Fitting a minibinder to an arginine-rich site on a DUF3291 protein

How can a small protein cover a greasy patch that is surrounded by charge? That is the problem posed by this site on a DUF3291 domain-containing protein, where a tyrosine and leucines lie among many arginines and a few acidic residues. A binder has to shield the nonpolar atoms from water while leaving the charged groups either paired or solvated.

The target sequence is: MTEHHLAQVNIGRIVAPLDSPELADFVAQQPEINALADRSPGFVWRMVDDGGADATGLRPDGNDALLLINCSVWESVEALRNFTYHSDHLRVLSRRREWFRRMAEAHQAMWWIPAGHRPTVAEAMERVALLREHGPGPEAFTFRDPYPVPAPAPAVRL

The starting minibinder, 77 residues long, is: GFRWELVNLAQLSSDELIALAEDQTAYYEELRAAAAGDEELSRAIEREYDEKMELILDALFNGPSDSEHWFPVREPQ

Computed backbone of the complex, before any changes:
Amino acid sequence: MTEHHLAQVNIGRIVAPLDSPELADFVAQQPEINALADRSPGFVWRMVDDGGADATGLRPDGNDALLLINCSVWESVEALRNFTYHSDHLRVLSRRREWFRRMAEAHQAMWWIPAGHRPTVAEAMERVALLREHGPGPEAFTFRDPYPVPAPAPAVRL
Amino acid sequence: GFRWELVNLAQLSSDELIALAEDQTAYYEELRAAAAGDEELSRAIEREYDEKMELILDALFNGPSDSEHWFPVREPQ
Repeated sequence: MTEHHLAQVNIGRIVAPLDSPELADFVAQQPEINALADRSPGFVWRMVDDGGADATGLRPDGNDALLLINCSVWESVEALRNFTYHSDHLRVLSRRREWFRRMAEAHQAMWWIPAGHRPTVAEAMERVALLREHGPGPEAFTFRDPYPVPAPAPAVRL
Repeated sequence: GFRWELVNLAQLSSDELIALAEDQTAYYEELRAAAAGDEELSRAIEREYDEKMELILDALFNGPSDSEHWFPVREPQ
């Protein structure tokens, strides 16, 4: 039984408002990319907005309508890697530069969570901040610099 | 087989970048199989695979920068 799962987050800045013609194909593509993840071995959960269909309503900063967040949970780094590098996923994302601006700061992070835990937007943004401030470490990392599942907590003394 | 080529990612189309990514996956799968049981070598193989894929994904997602990198590429039949 797996005691920990891998959370990952990415943030991105769209080039125009989400309801603009420029983003229409991006919005239309969300069911396809979510379906790819749903059938990928080791997929656990994704963060969705109040409408429940996808993440496009989520904002890390409510004062910035152009900044989007996408967060998901996977059984392992390998599960996420296999999905991320899959040709079908790459084809869906090949148009990303039509919809998103290049960001100078780190905008992706991974971290371990207890199985059953579901990250919040605030939690995910804290992990991005750790990565930005300190680089990869046990609390926030990347594919290039992965960190192992944390050691179990010591037995409670009574 | 595979040969190593110096590739300028700025010169590749999206379809060519995806094909390059598929070549990485195939090449490193062969290396992984050959390294079975050698944990240190296996970790080095995975790190190199992730480095190659990170370059390709950045070019694909964010637009290429004018940069050259060595990649294993599948030889024509």

Structures and outcomes alike are computed rather than measured, with each effect resting on how a prediction model scores the interface.

At the start, the binder's second helix supplies most of the contacts, running across the target's Y85, L90 and L93 and reaching the arginines around them. Its first helix adds I18 and E22. Each design makes one mutation in the best design so far.

What happens when M53->V puts a shorter side chain in the binder's second helix? The modelled interface deteriorates sharply. Valine still lies against the target's Y85, as methionine does, but the binder's E54 loses its salt bridge to target R144 and its E22 loses a hydrogen bond to target S87. New contacts with the target's F143 and H107 do not compensate. Valine branches close to the backbone and favors helices less than methionine, so it may change how the helix sits.

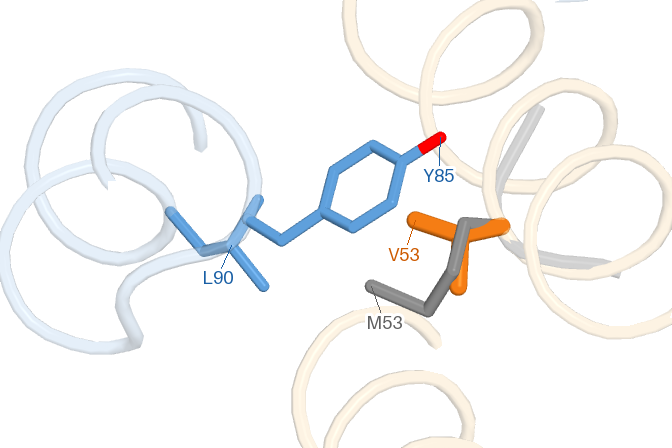
M53->V is shown beside target Y85 and L90, with the old side chain gray, the new one orange and the target's residues blue. These views use one predicted model apiece and draw its polar contacts as dashes; the text follows the consensus of the predictions, so the two can differ.

Does E54->D, which keeps the negative charge, make a difference? It does: predicted affinity decreases. The binder's glutamate forms a salt bridge with target R144, whereas aspartate, one methylene shorter, only grazes it. Farther along the helix, the binder's F61 loses contact with target L90 and its backbone hydrogen bond to target R97. A charge apparently needs enough reach to be useful here.

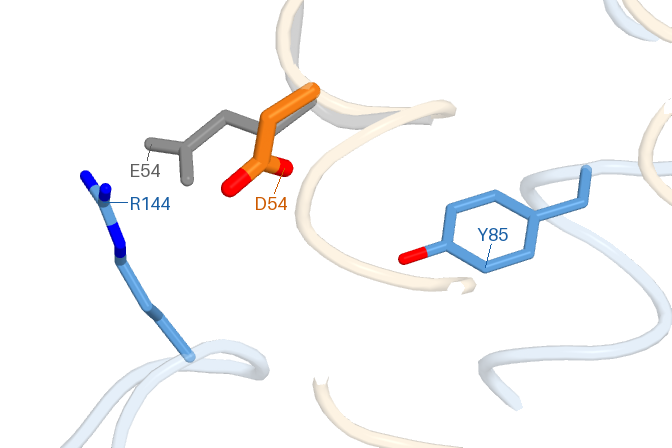
E54->D is shown with target Y85 and R144.

How does the second helix take an aromatic ring, through L57->F? This design is inferior by the score. Leucine rests on the target's Y85 and L90, while phenylalanine meets its T84 and L93 instead. The binder's S14 gains a hydrogen bond to the backbone of target S94, but its E22 and R47 lose theirs to target S87 and R144. The pattern suggests that the binder shifts to accommodate the ring.

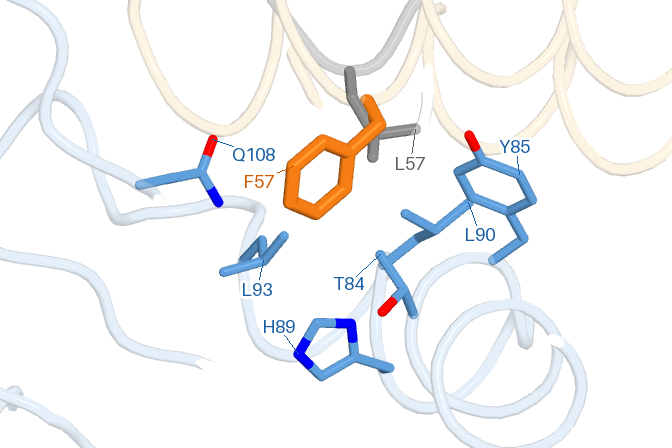
L57->F is shown among target residues including T84, Y85, L90 and L93.

What follows from E22->Q, which turns an acid in the first helix into an amide? The result is a large predicted loss. Glutamate makes a hydrogen bond to target S87 and a salt bridge to target R91. Glutamine stays against S87 but makes neither bond, and the binder's R47 and L60 also lose contacts. In this setting, the charge plausibly helps to hold the first helix in place.

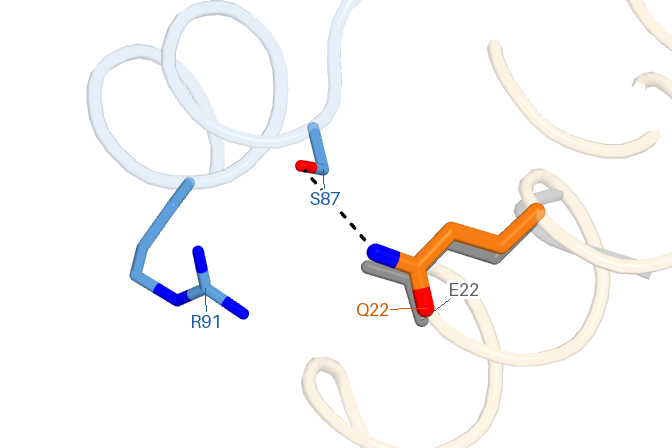
E22->Q is shown with target S87 and R91.

And what of the opposite exchange, N62->D, at the end of the second helix? It is predicted to be damaging. Asparagine hydrogen-bonds to target R96 and, through its backbone, to target R102. Aspartate trades these for a salt bridge with R102, and the binder's neighboring F61 also meets that arginine while losing target L90, L93 and R97. The new ion pair seems to draw this end of the helix off the nonpolar patch.

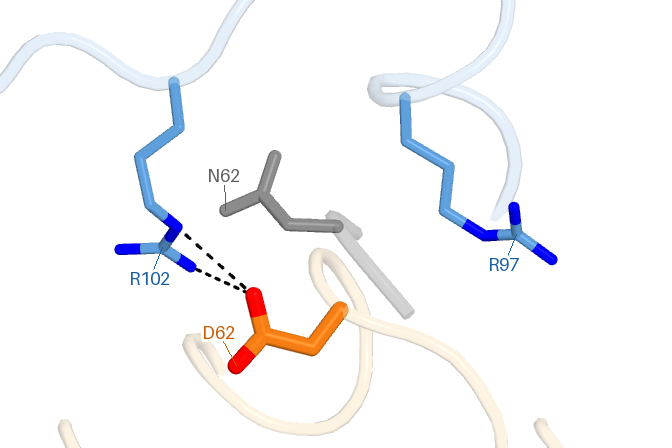
N62->D is shown with target R97 and R102, the old binder laid onto the new pose.

What does E46->Q do earlier in the same helix? The modelled interface improves, and this becomes the best design so far. The binder's glutamate sits close to the target's E78, which is also negative. Glutamine is similar in size but neutral, and it settles against target R81. Relief of repulsion is the likely benefit, even though the binder's R47 now lies near the like charge of target R144.

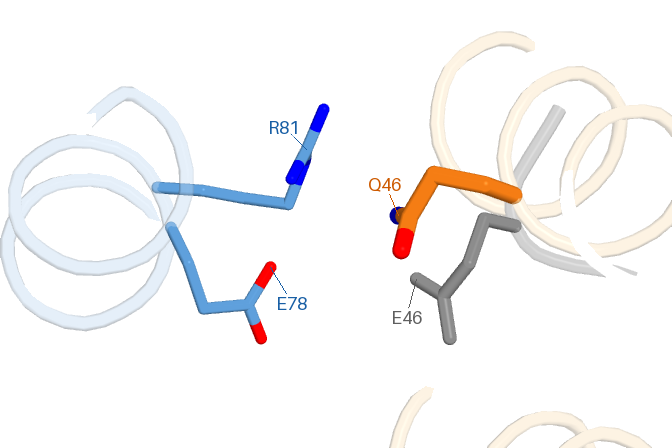
E46->Q is shown with target E78 and R81.

With Q46 carried forward, how does D50->S fare one turn along? Predicted affinity decreases. The binder's aspartate forms a salt bridge with target R81, hydrogen-bonds to target Y85 and touches target F143. Serine keeps only the F143 contact, and the bridge from binder E54 to target R144 also disappears. A small hydroxyl appears unable to replace a carboxylate that serves both an arginine and a tyrosine.

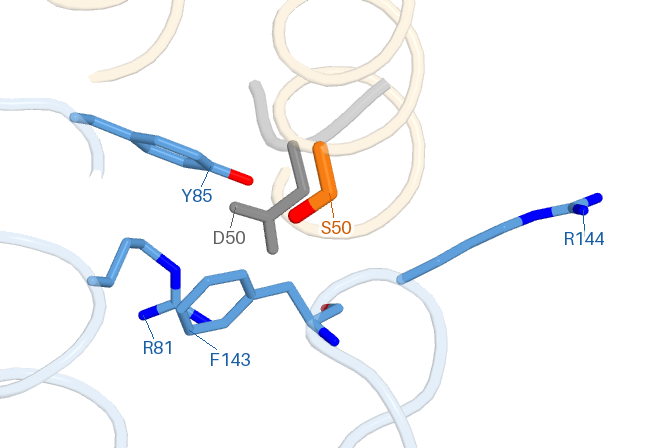
D50->S is shown with target R81, Y85, F143 and R144.

Would a larger side chain, from M53->F, suit the middle of this helix? The score ranks it as inferior. Phenylalanine lies against target Y85 just as methionine does, gaining no new partner, while the binder's L60 parts from target S94. Perhaps a flexible chain molds itself to the tyrosine more easily than a rigid ring, although the contacts offer only a weak clue.

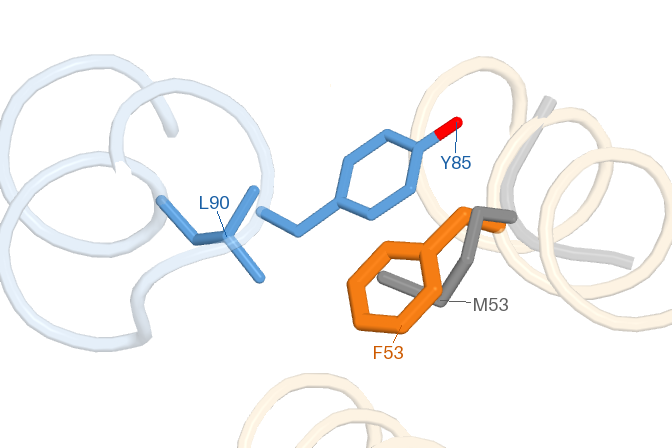
M53->F is shown with target Y85 and L90.

What if F61->A removes a ring near the end of the second helix? Predicted affinity increases, and A61 joins Q46 in the best design so far. Alanine retains the contacts with target L93 and R96, along with the backbone-to-backbone hydrogen bond to target R97. Since the partners are unchanged, they do not explain the gain. One possibility is that a methyl group is enough here and lets the helix end sit more comfortably.

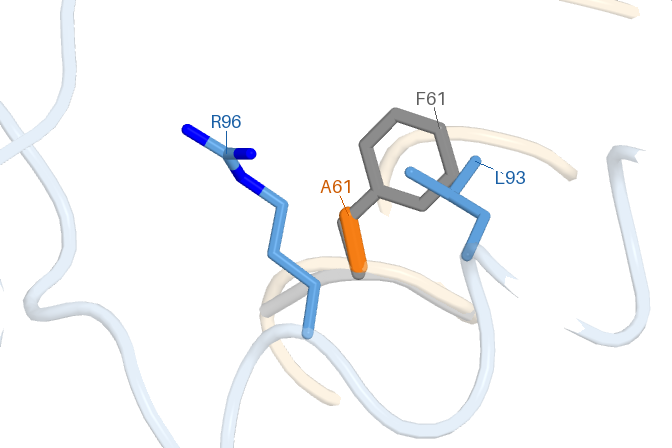
F61->A is shown with target L93 and R96.

Does moving a side-chain branch, through L57->I, matter? The mutation is predicted to be tolerated, with about the same score, so L57 stays. Both isomers touch the target's Y85, L90 and L93. Taken with the earlier phenylalanine, this suggests that the position needs an aliphatic group of about this volume and cares less about where it branches.

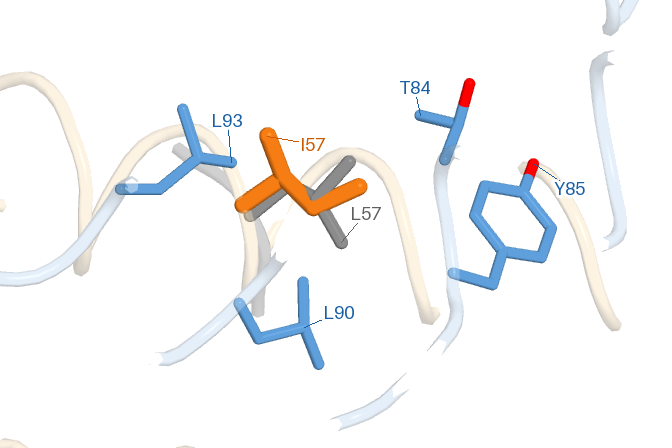
L57->I is shown with target T84, Y85, L90 and L93.

How about L60->Y, on the next turn of the helix? Predicted affinity decreases steeply. Tyrosine keeps leucine's partners, target L90 and S94, but the binder's I18 separates from target L90 and its L57 from target L93. A salt bridge from binder E51 to target R144, present in the best design so far, goes too. The bulkier ring may wedge the surrounding surfaces apart.

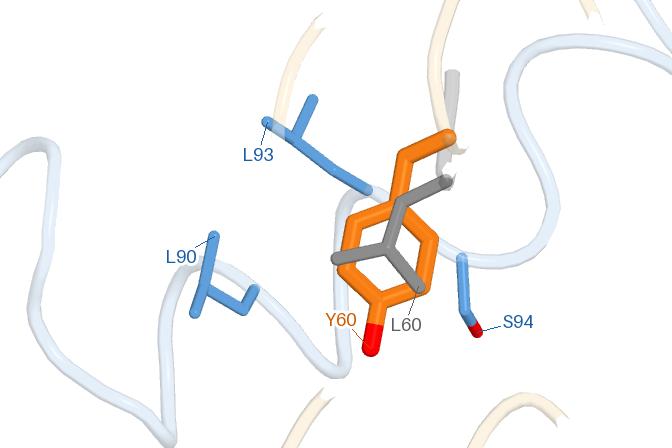
L60->Y is shown with target L90, L93 and S94.

What comes of removing a side chain entirely, with D50->G? The modelled interface deteriorates greatly. Glycine only brushes target Y85, giving up the hydrogen bond to it, the salt bridge to target R81 and the contact with target F143. The binder's E51 and D58 also lose their bridges to target R144 and R102. Glycine's flexibility may loosen the helix as well, which would fit a heavier loss than serine causes.

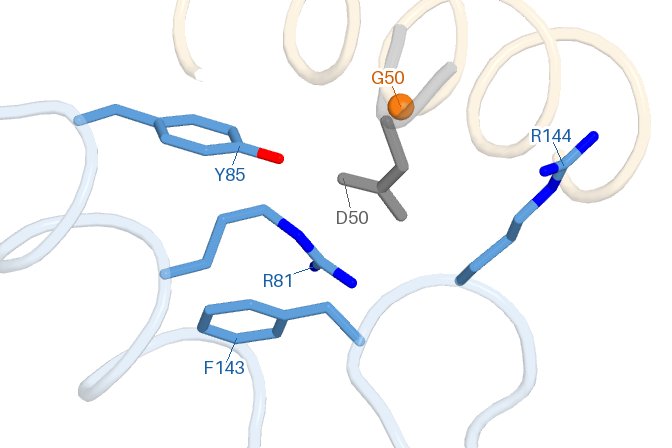
D50->G is shown with target R81, Y85, F143 and R144.

Back in the first helix, what is the effect of the isomer swap I18->L? It brings a predicted loss. Isoleucine nestles against the target's S87, L90 and R91. Leucine keeps L90 and R91 but misses S87, and the binder's E22 loses its hydrogen bond to that serine. Branching seems to matter more here than at binder position 57.

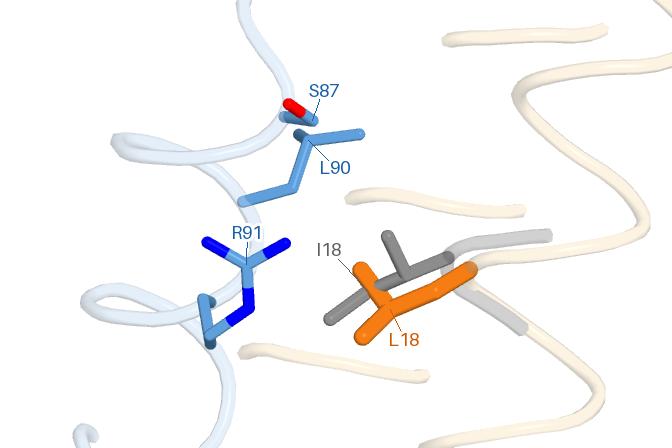
I18->L is shown with target S87, L90 and R91.

Does I18->Y, with its ring and hydroxyl, behave differently? It is predicted to be severely damaging. Tyrosine touches target L90 and R91 and reaches target S94 with a new hydrogen bond. Like leucine, however, it leaves target S87 and costs the binder's E22 its bond there, and the bridge from binder E51 to target R144 also breaks. The added hydrogen bond seemingly cannot pay for a poorer fit.

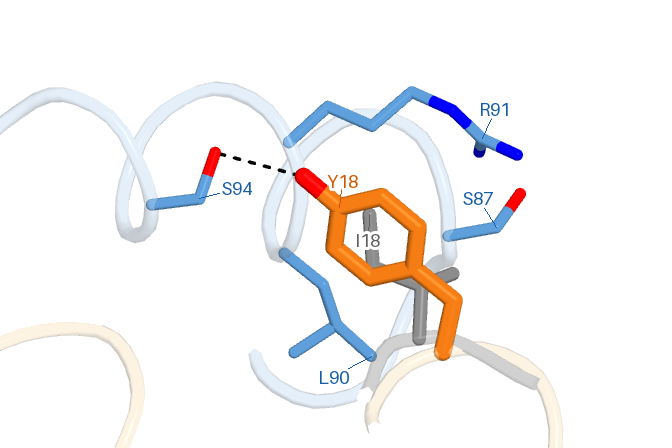
I18->Y is shown with target S87, L90, R91 and S94.

What happens when E22->S shortens and neutralizes this first-helix side chain? Predicted affinity is essentially unchanged, and E22 is retained. Serine makes no lasting contact with the target, so the hydrogen bond to target S87 appears dispensable in this design. Its loss alone is therefore unlikely to explain the results at binder position 18, where shape is the likelier cause.

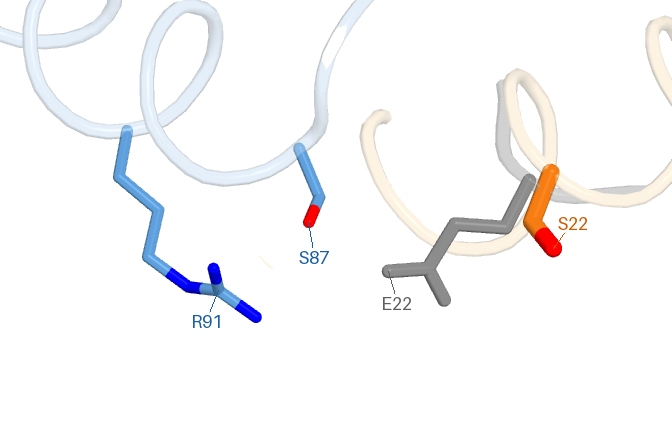
E22->S is shown with target S87 and R91.

How does M53->V fare now that Q46 and A61 are present? Once again it is far inferior by the score. Valine still touches target Y85, but the binder's E51 loses both its packing and its salt bridge with target R144. In both backgrounds valine costs a bridge to that arginine, which supports the idea that it alters the seating of the helix.

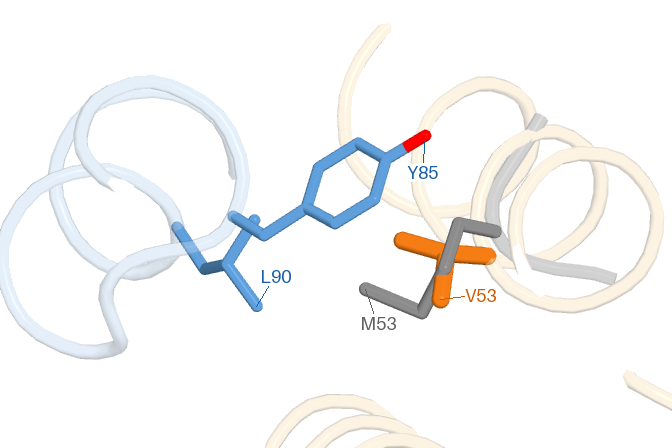
M53->V, in the binder carrying Q46 and A61, is shown with target Y85 and L90.

And how does E22->Q fare in the same background? This time the modelled interface holds about level, and the best design so far keeps E22. Glutamine only skims target S87, in place of the hydrogen bond. Unlike in the starting design, the binder's E22 here has no salt bridge to target R91 to lose, which may explain why the same mutation has such different effects.

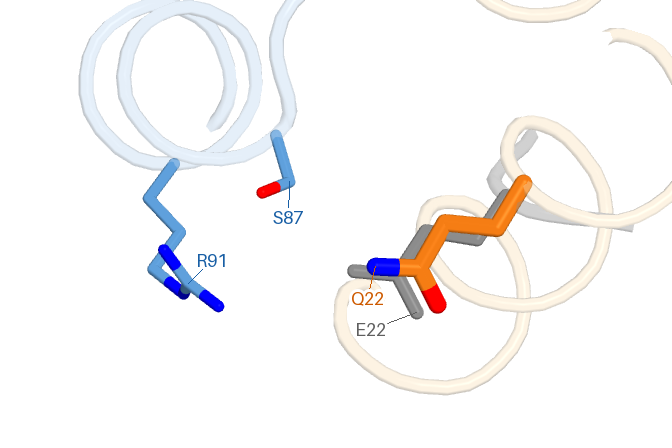
E22->Q, in the binder carrying Q46 and A61, is shown with target S87 and R91.

The best design overall carries E46->Q and F61->A. It is far superior to the start by the score, and its interface is predicted with confidence.

Its sequence is: GFRWELVNLAQLSSDELIALAEDQTAYYEELRAAAAGDEELSRAIQREYDEKMELILDALANGPSDSEHWFPVREPQ

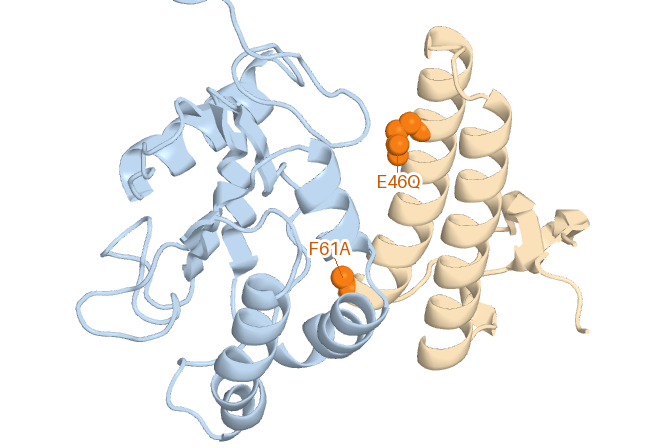
The whole final complex is shown with the target pale blue, the binder pale orange and the side chains changed by E46->Q and F61->A as orange spheres.

So what does this target want from a binder? The predictions favor medium-sized nonpolar side chains over the target's Y85, L90 and L93: isoleucine at binder position 18, methionine at 53, leucine or isoleucine at 57, and leucine at 60. Around this core they favor acids that reach their partners, especially binder D50 for target R81 and Y85, and binder E54 for target R144. The binder's R47, Y49, E51 and D58 also make contacts, though no mutation tests them. Neutral glutamine is preferred at binder position 46, near target E78, and alanine is preferred to phenylalanine at 61, while position 22 accepts serine or glutamine in the final background.

The predictions argue against aromatic rings at binder positions 18, 53, 57 and 60, against leucine at 18 and valine at 53, and against shortening the acids at 50 and 54. They also disfavor an acid at binder position 62: even on a surface rich in arginine, a negative charge appears to help only where it can pair without disturbing the nonpolar core.